# Fitting helices to a sheet: a minibinder for an NTF2 family protein

A beta sheet that mixes greasy and polar side chains poses a chemical problem: a binder has to cover the hydrocarbon without stranding polar groups away from water. Here the sheet belongs to a nuclear transport factor 2 (NTF2) family protein from an unclassified Brenneria, and it sets leucines and alanines beside histidines and glutamines.

Target sequence: MGYSAKRHVLAALRQIITSPVHNPALMTELFDADYEQWVNGNYLCYEDFLHHMALLKQVTRSMTLTIVAVASQGDEVLTHHLVDVEKQDGARSTIQVLAHFTLRNQRIYRCSELTHLVSGDHQDADLGSRVSV

Starting minibinder, 74 residues: MIDPERVDKVLLKDMKIFLKLLEAFYKNGGMSKEEYREFLKVLEKIIVPAIPNEELRKALKEFFEKKLKEVDKQ

Folding the sequences together gives this model.
């Protein structure tokens, strides 16, 4: 029964993005305790990331994930994915993400993301990293 | 982070990091030629429009066009 960094990252993305409820216990299982993230060069520590996900769930009605491409090499994974967001007011945005994940001890340890608002309100350009209301 | 010069510097740094990652994955057999082209295209799509400096945007667009042509020749 083989561990796969690719499979782990894809499962994490699907569970985190598509779940309607913020689940800190699940995130503790999926992410390293010292997790670090960069989104468009902006650093988020694990606590910032948890707060970001909680806020995102508050301001969105739903999110859907489309995996466009994935590649892996050892404990590193690259993804090209789309997140389609429906905000509470019914407005929709599509965010394109190019992400690099590094895993350690079968958990996601680091993620560096570049994001682009493909469509929707230009004020939604920071949805991937917003940590304040 | 509204300062255009700081935005340029951050995006260029991230772009260079991702370019090295994509090339390493491709050369080590972690992705196919077609996947490499796809990742290069999405990197361009994200970076170039985000650059505030118009001259830099134009130069980067030319860089990616040349890069993709070089990949196609392999």
């Amino acid at each position: 029964m083989g561990y796969s960094a690719k499979r782990h990252v894809l499962a994490a993305l699907r569970q985190i993005i598509t779940s309607p409820v913020h689940n800190p216990a699940l995130m503790t299982e999926l992410f390293d305790a010292d997790y670090e993230q960069w989104v468009n060069g902006n650093y988020l520590c694990y606590e910032d990331f948890l707060h970001h996900m909680a806020l995102l769930k508050q301001v969105t009605r739903s999110m859907t994930l489309t995996i466009v491409a994935v590649a892996s090499q050892g404990d590193e994974v690259l993804t090209h994915h789309l997140v389609d967001v429906e905000k509470q007011d019914g407005a929709r945005s599509t965010i394109q993400v190019l992400a690099h994940f590094t895993l350690r001890n079968q958990r996601i340890y680091r993620c560096s993301e570049l994001t682009h608002l493909v469509s929707g309100d230009h004020q939604d350009a920071d949805l991937g990293s917003r940590v304040s209301v | 982070m509204i300062d255009p010069e700081r935005v340029d510097k951050v995006l260029l740094k991230d772009m260079k990091i991702f370019l090295k990652l994509l090339e390493a994955f491709y050369k080590n057999g972690g992705m196919s030629k077609e996947e490499y082209r796809e990742f290069l295209k999405v990197l361009e799509k994200i970076i170039v429009p985000a650059i505030p400096n118009e001259e830099l945007r134009k130069a980067l667009k030319e860089f990616f066009e040349k890069k993709l042509k070089e990949v196609d020749k392999q």

Every structure and outcome here is computed, and none rests on a binding measurement. Each variant makes several replacements in the incumbent, the best binder so far.

## Along both helices

The first variant combines V10Y, F18V and E38T. Binder V10 grazes target N40 and G41, F18 lies against target L78, L98, A99, H100 and L114, and E38 hydrogen-bonds to target H80. For predicted binding, the combination is severely detrimental. No reliable pose emerges, plausibly because valine cannot fill the ring's space and threonine lacks glutamate's reach.

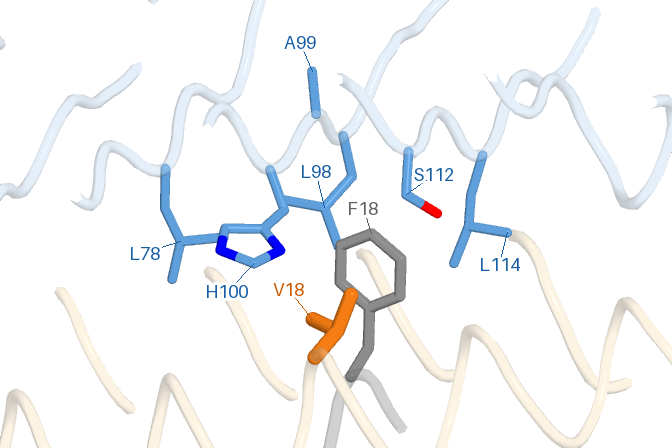
F18V near target L78, L98, H100 and L114, with the old side chain gray, the new one orange and target residues blue. Each close-up shows one of several predicted models, with close polar atoms joined by dashes; the description keeps to bonds found in a majority of the models.

Next come L21I, M31L and E38R, at positions touching target H100, A71 and H80, respectively. Grafting them onto the incumbent loosens its predicted grip. I21 adds target L78 and L31 keeps target A71, but R38 gives up the hydrogen bond, and binder F39 and V42 each lose some contact. Those losses may outweigh the new packing.

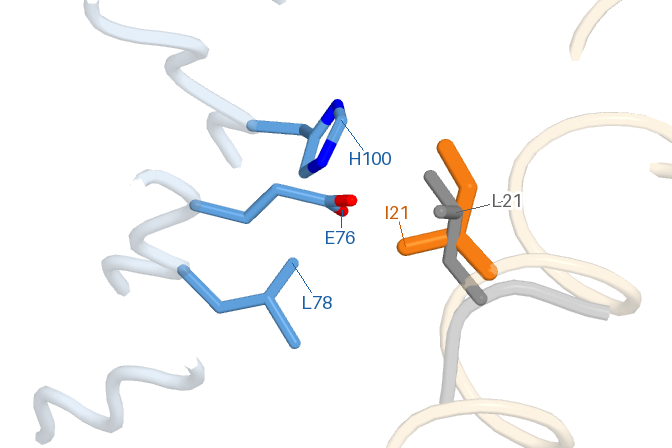
L21I beside target E76, L78 and H100.

V10D, F25Y and N28L alter both ends of helix 1. Binder V10 is peripheral, F25 covers target A71, S72, Q73, E76 and L78, and N28 leans on target Q73. The computed result is a large loss of binding relative to the incumbent. With no dependable pose, contacts cannot explain why.

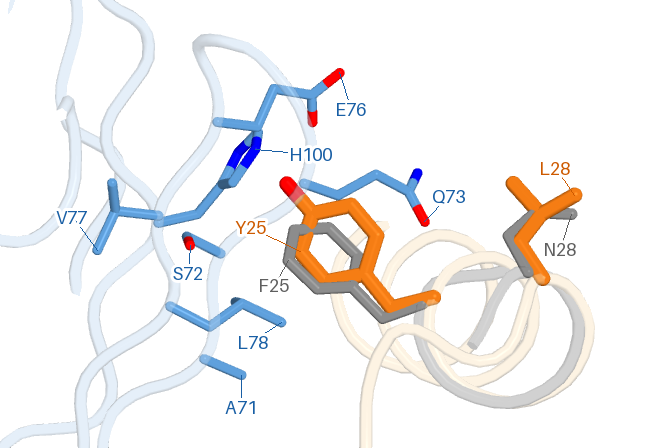
F25Y and N28L, overlaid on the earlier pose, near target A71, Q73, E76 and L78.

Another variant carries F18L, N28Q and L43V. Binder F18 spans the target's leucines, N28 meets target Q73, and L43 rests on target L98. It is predicted to bind much worse. Q28 gains a hydrogen bond to target Q73 and V43 keeps its partner, but L18 reaches only target L114. An extra polar bond apparently cannot repay the ring's lost coverage.

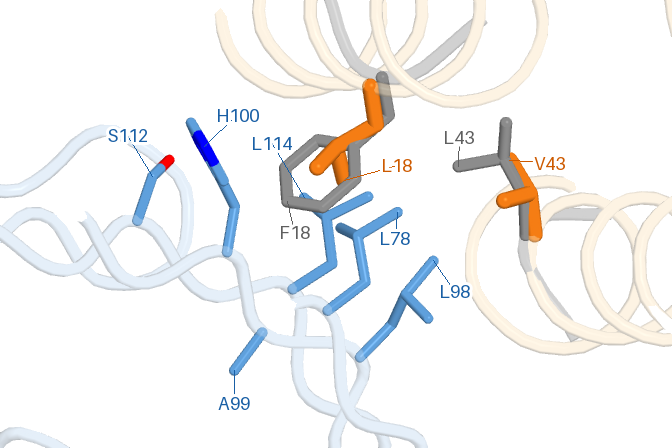
F18L and L43V with target L78, L98, H100 and L114.

A24G, V42T and I47M follow. Binder A24 skims target Q73, V42 sits against target H80, Q96 and L98, and I47 touches target L114. Where modelled binding is concerned, the set is strongly detrimental, and no convincing complex forms. Glycine may weaken helix 1, while threonine may bury an unsatisfied hydroxyl.

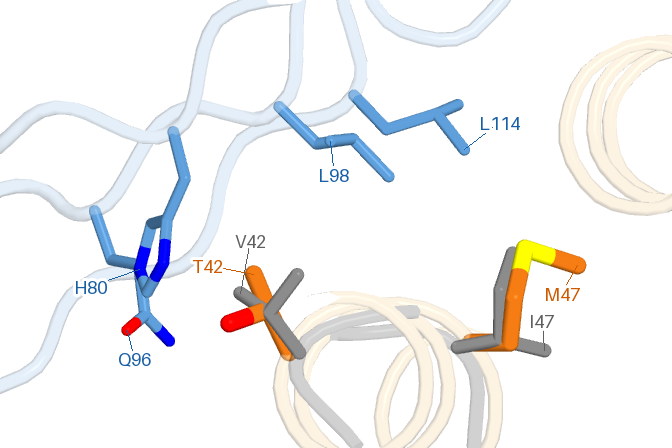
V42T and I47M with target H80, Q96, L98 and L114.

## The aromatic positions and their surroundings

D14S, F25M and G30N replace an aspartate on target L114, the ring over target A71 and L78, and a loop glycine brushing target A71, S72 and Q73. Adding them greatly loosens the incumbent's predicted grip. The placement is uncertain; methionine may be a poor stand-in for a flat ring, or the loop may need glycine's flexibility.

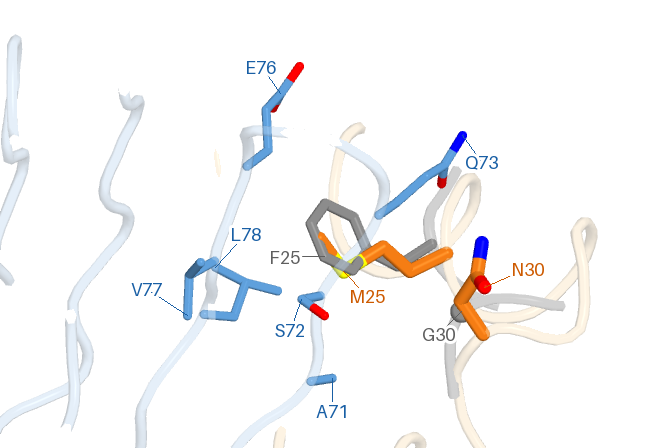
F25M and G30N near target A71, S72, Q73 and L78.

F18I, E38L and F39W change the ring on the target's leucines, the partner of target H80, and a ring covering target A69, V70, L78, T79, H80 and L98. The binding prediction is a heavy loss, without a trustworthy pose. Leucine's side chain cannot hydrogen-bond, and both ring replacements could spoil the fit.

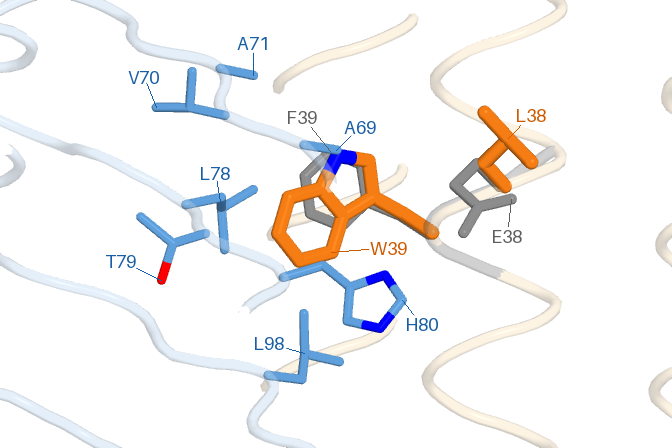
F39W and E38L, overlaid on the earlier pose, near target A69, L78, H80 and L98.

F18Y, L43Y and I47L all concern one patch, since binder F18 shares target L98 with L43 and target L114 with I47. This variant is expected to bind far worse. The binder shifts, picking up target W38, N40 and G41, while binder F25 loses target E76 and N28 loses target Q73. Y18 leaves target L98 and L114, both of which Y43 touches, and L47 stays on target L114. The added bulk may push the helices out of register.

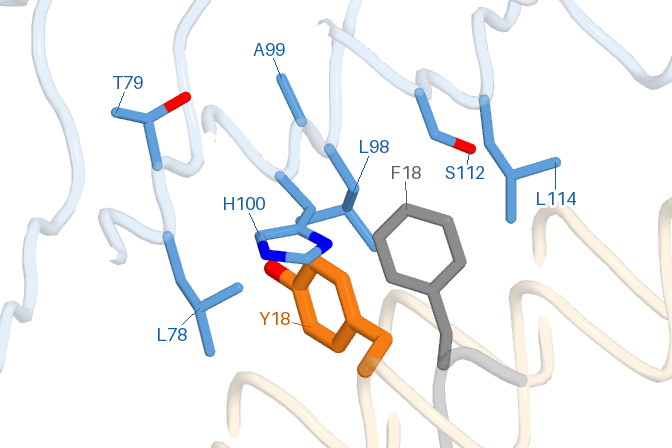
F18Y with target L78, L98, A99, H100 and L114.

L21I returns with E44L and L56T. Binder L21 touches target H100, whereas E44 and L56 have no consistent partner. The trio proves highly detrimental to predicted binding, leaving no reliable pose. Interface contacts do not explain this, though threonine in helix 3 might undermine the binder's own fold.

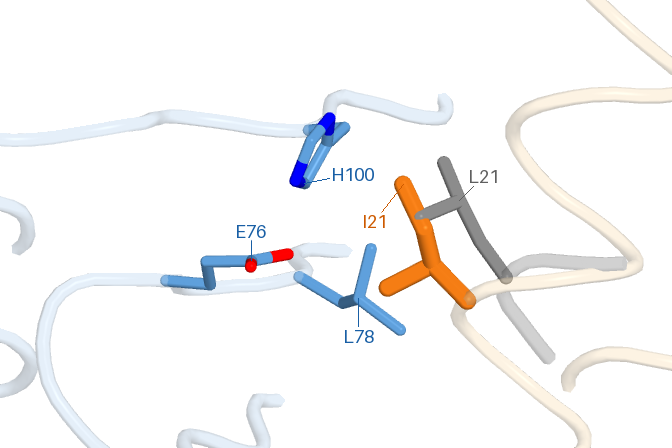
L21I near target E76, L78 and H100.

F18Y, F25Y and V42S put hydroxyls on two rings that share target L78 and at a position facing target H80, Q96 and L98. Installing them sharply weakens the modelled grip. No clear binding mode survives, perhaps because burying hydroxyls without partners is costly. The starting design is still the incumbent.

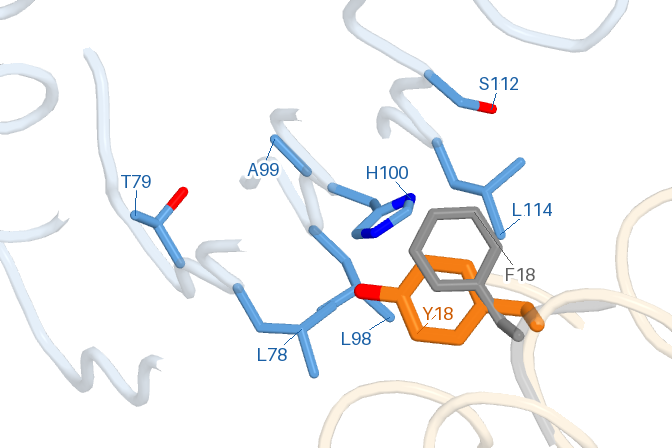
F18Y, overlaid on the earlier pose, among target L78, L98, H100 and L114.

## Around the target's histidines

L21V, L22I and P49N change a leucine on target H100 and two residues that only graze target L78 and H116, respectively. The predicted result is a gain in binding, and this variant becomes the incumbent. V21 touches target L78 and H100, I22 stays marginal, and N49 settles against target H116. Binder F25 adds target V77, and the G30 backbone hydrogen-bonds to target Q73.

Reaching target L78 is unlikely to be the whole reason, since I21 does so in a losing variant. Removing proline may also let helix 2 seat better, but no replacement is isolated.

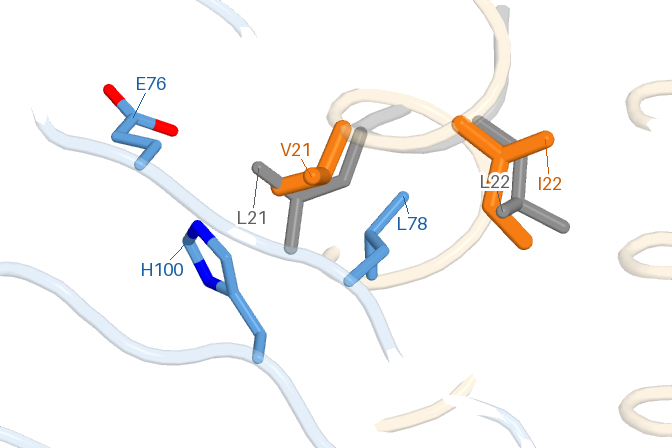
L21V and L22I beside target E76, L78 and H100.

On this new background, F18Q, G30R and V42A replace the ring on the target's leucines, the glycine bonded to target Q73, and the valine against target H80, Q96 and L98. The variant is predicted to bind far worse and finds no convincing pose. Glutamine and alanine probably leave too much greasy surface poorly covered.

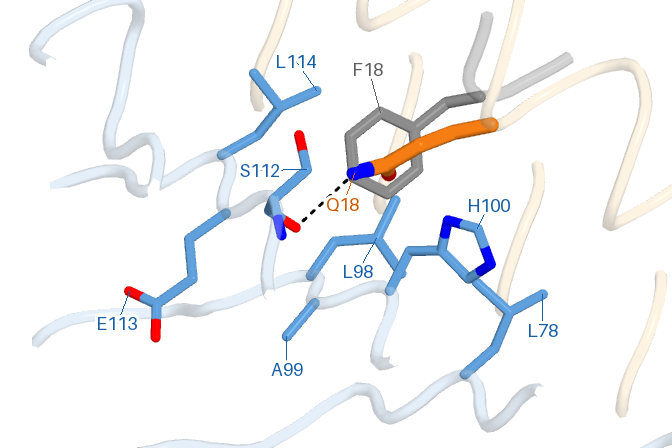
F18Q among target L78, L98, H100 and L114.

M31V, F39H and I46V come next. Binder M31 touches target A71, F39 spreads across to target H80 and L98, and I46 covers target L114 and H116. For computed binding, the set is deeply detrimental. There is no dependable pose to inspect, but shorter side chains and a more polar ring would plausibly thin the hydrophobic contact.

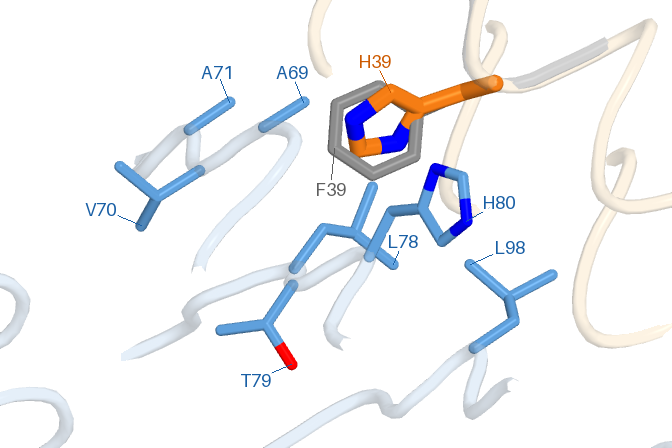
F39H, overlaid on the earlier pose, near target A69, L78, H80 and L98.

V10I, V21P and L43Q alter residues that respectively skim target N40 and G41, meet target L78 and H100, and rest on target L98. Grafting them onto the incumbent drastically loosens its predicted grip, and the pose becomes uncertain. Proline likely distorts helix 1, and glutamine is a poor match for a leucine surface.

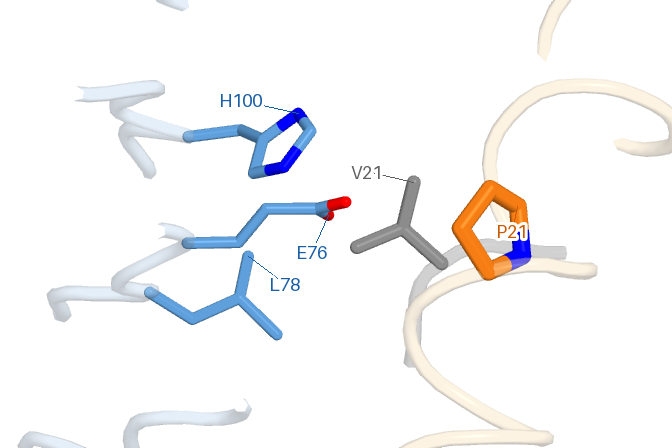
V21P, overlaid on the earlier pose, beside target E76, L78 and H100.

## The rims of the interface

D14K, K45D and A50L reverse two charges and enlarge an alanine. Binder D14 touches target L114 and hydrogen-bonds to the backbone of target G41, K45 lies on target H116, and A50 has no steady partner. Modelled binding shows a gain over the incumbent, so all three carry forward.

K14 now rests on target G41, D45 hydrogen-bonds to target Q96, and L50 covers target H116. Binder L11 reaches target N40, and I46 adds target Q96 and L98. A likely reading is a better division of labor, with leucine against the histidine ring and aspartate accepting a bond from the amide, though their separate contributions are unknown.

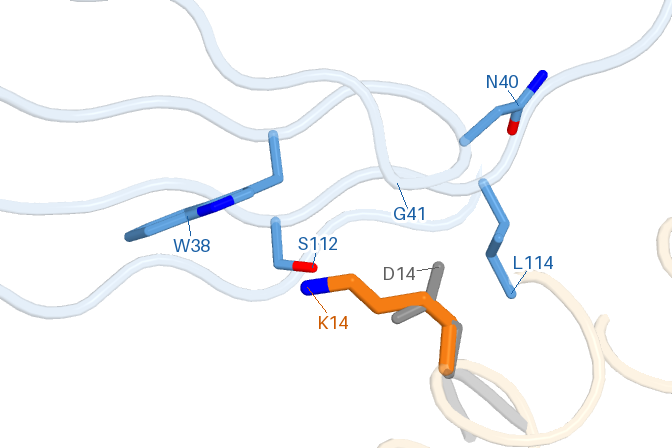
D14K near target W38, N40, G41 and L114.

I22W, F25Y and G30H address the opposite rim. Binder I22 grazes target L78, F25 covers a patch including target E76 and V77, and the G30 backbone bonds to target Q73. This variant is expected to bind worse. W22 engages target L78 and H100, and Y25 bonds to the backbone of target Q73 but leaves target E76 and V77. H30 touches target Q73 without the bond. Binder F18 loses target L78 and A99, and M31 loses target A71, suggesting that the bulkier newcomers displace established packing.

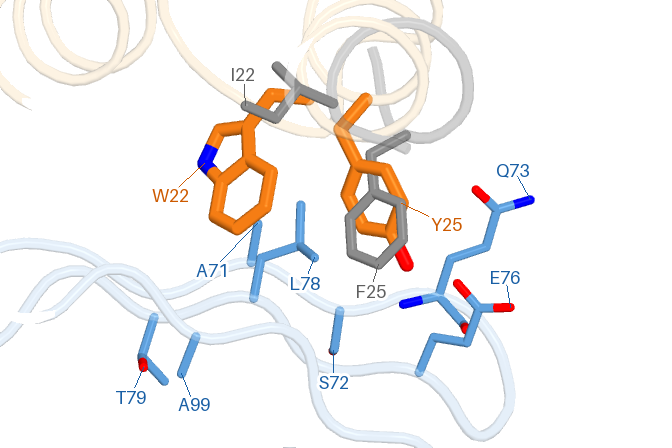
F25Y and I22W with target A71, Q73, E76 and L78.

## The whole interface

The best design carries D14K, L21V, L22I, K45D, P49N and A50L. It has a confidently modelled interface and is predicted to bind far better than the start.

Final sequence: MIDPERVDKVLLKKMKIFLKVIEAFYKNGGMSKEEYREFLKVLEDIIVNLIPNEELRKALKEFFEKKLKEVDKQ

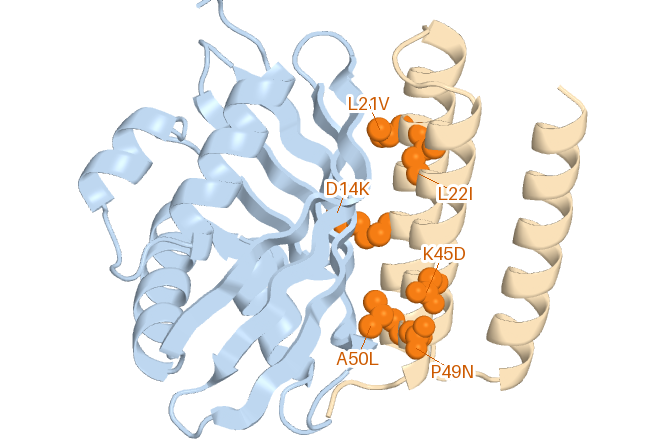
The final complex, with the target pale blue, the binder pale orange and side chains that differ from the start as orange spheres.

The predictions favor phenylalanines at binder positions 18, 25 and 39, gathered around target L78, with aliphatic V42, L43, I46 and I47 covering the patch at target L98 and L114. Every variant that alters these positions fares worse, although always with other replacements alongside. Nearby, the favored design sets a compact V21 on target H100 and M31 on target A71.

Around this core, the predictions favor polar groups with partners: binder E38 to target H80, D45 to target Q96, and the G30 backbone to target Q73. Binder N49 and L50 extend the cover over target H116. They argue against shrinking the core side chains, adding polarity or bulk among them, and putting proline or glycine within helix 1. The predicted gains come from keeping the aromatic core and refining its edges.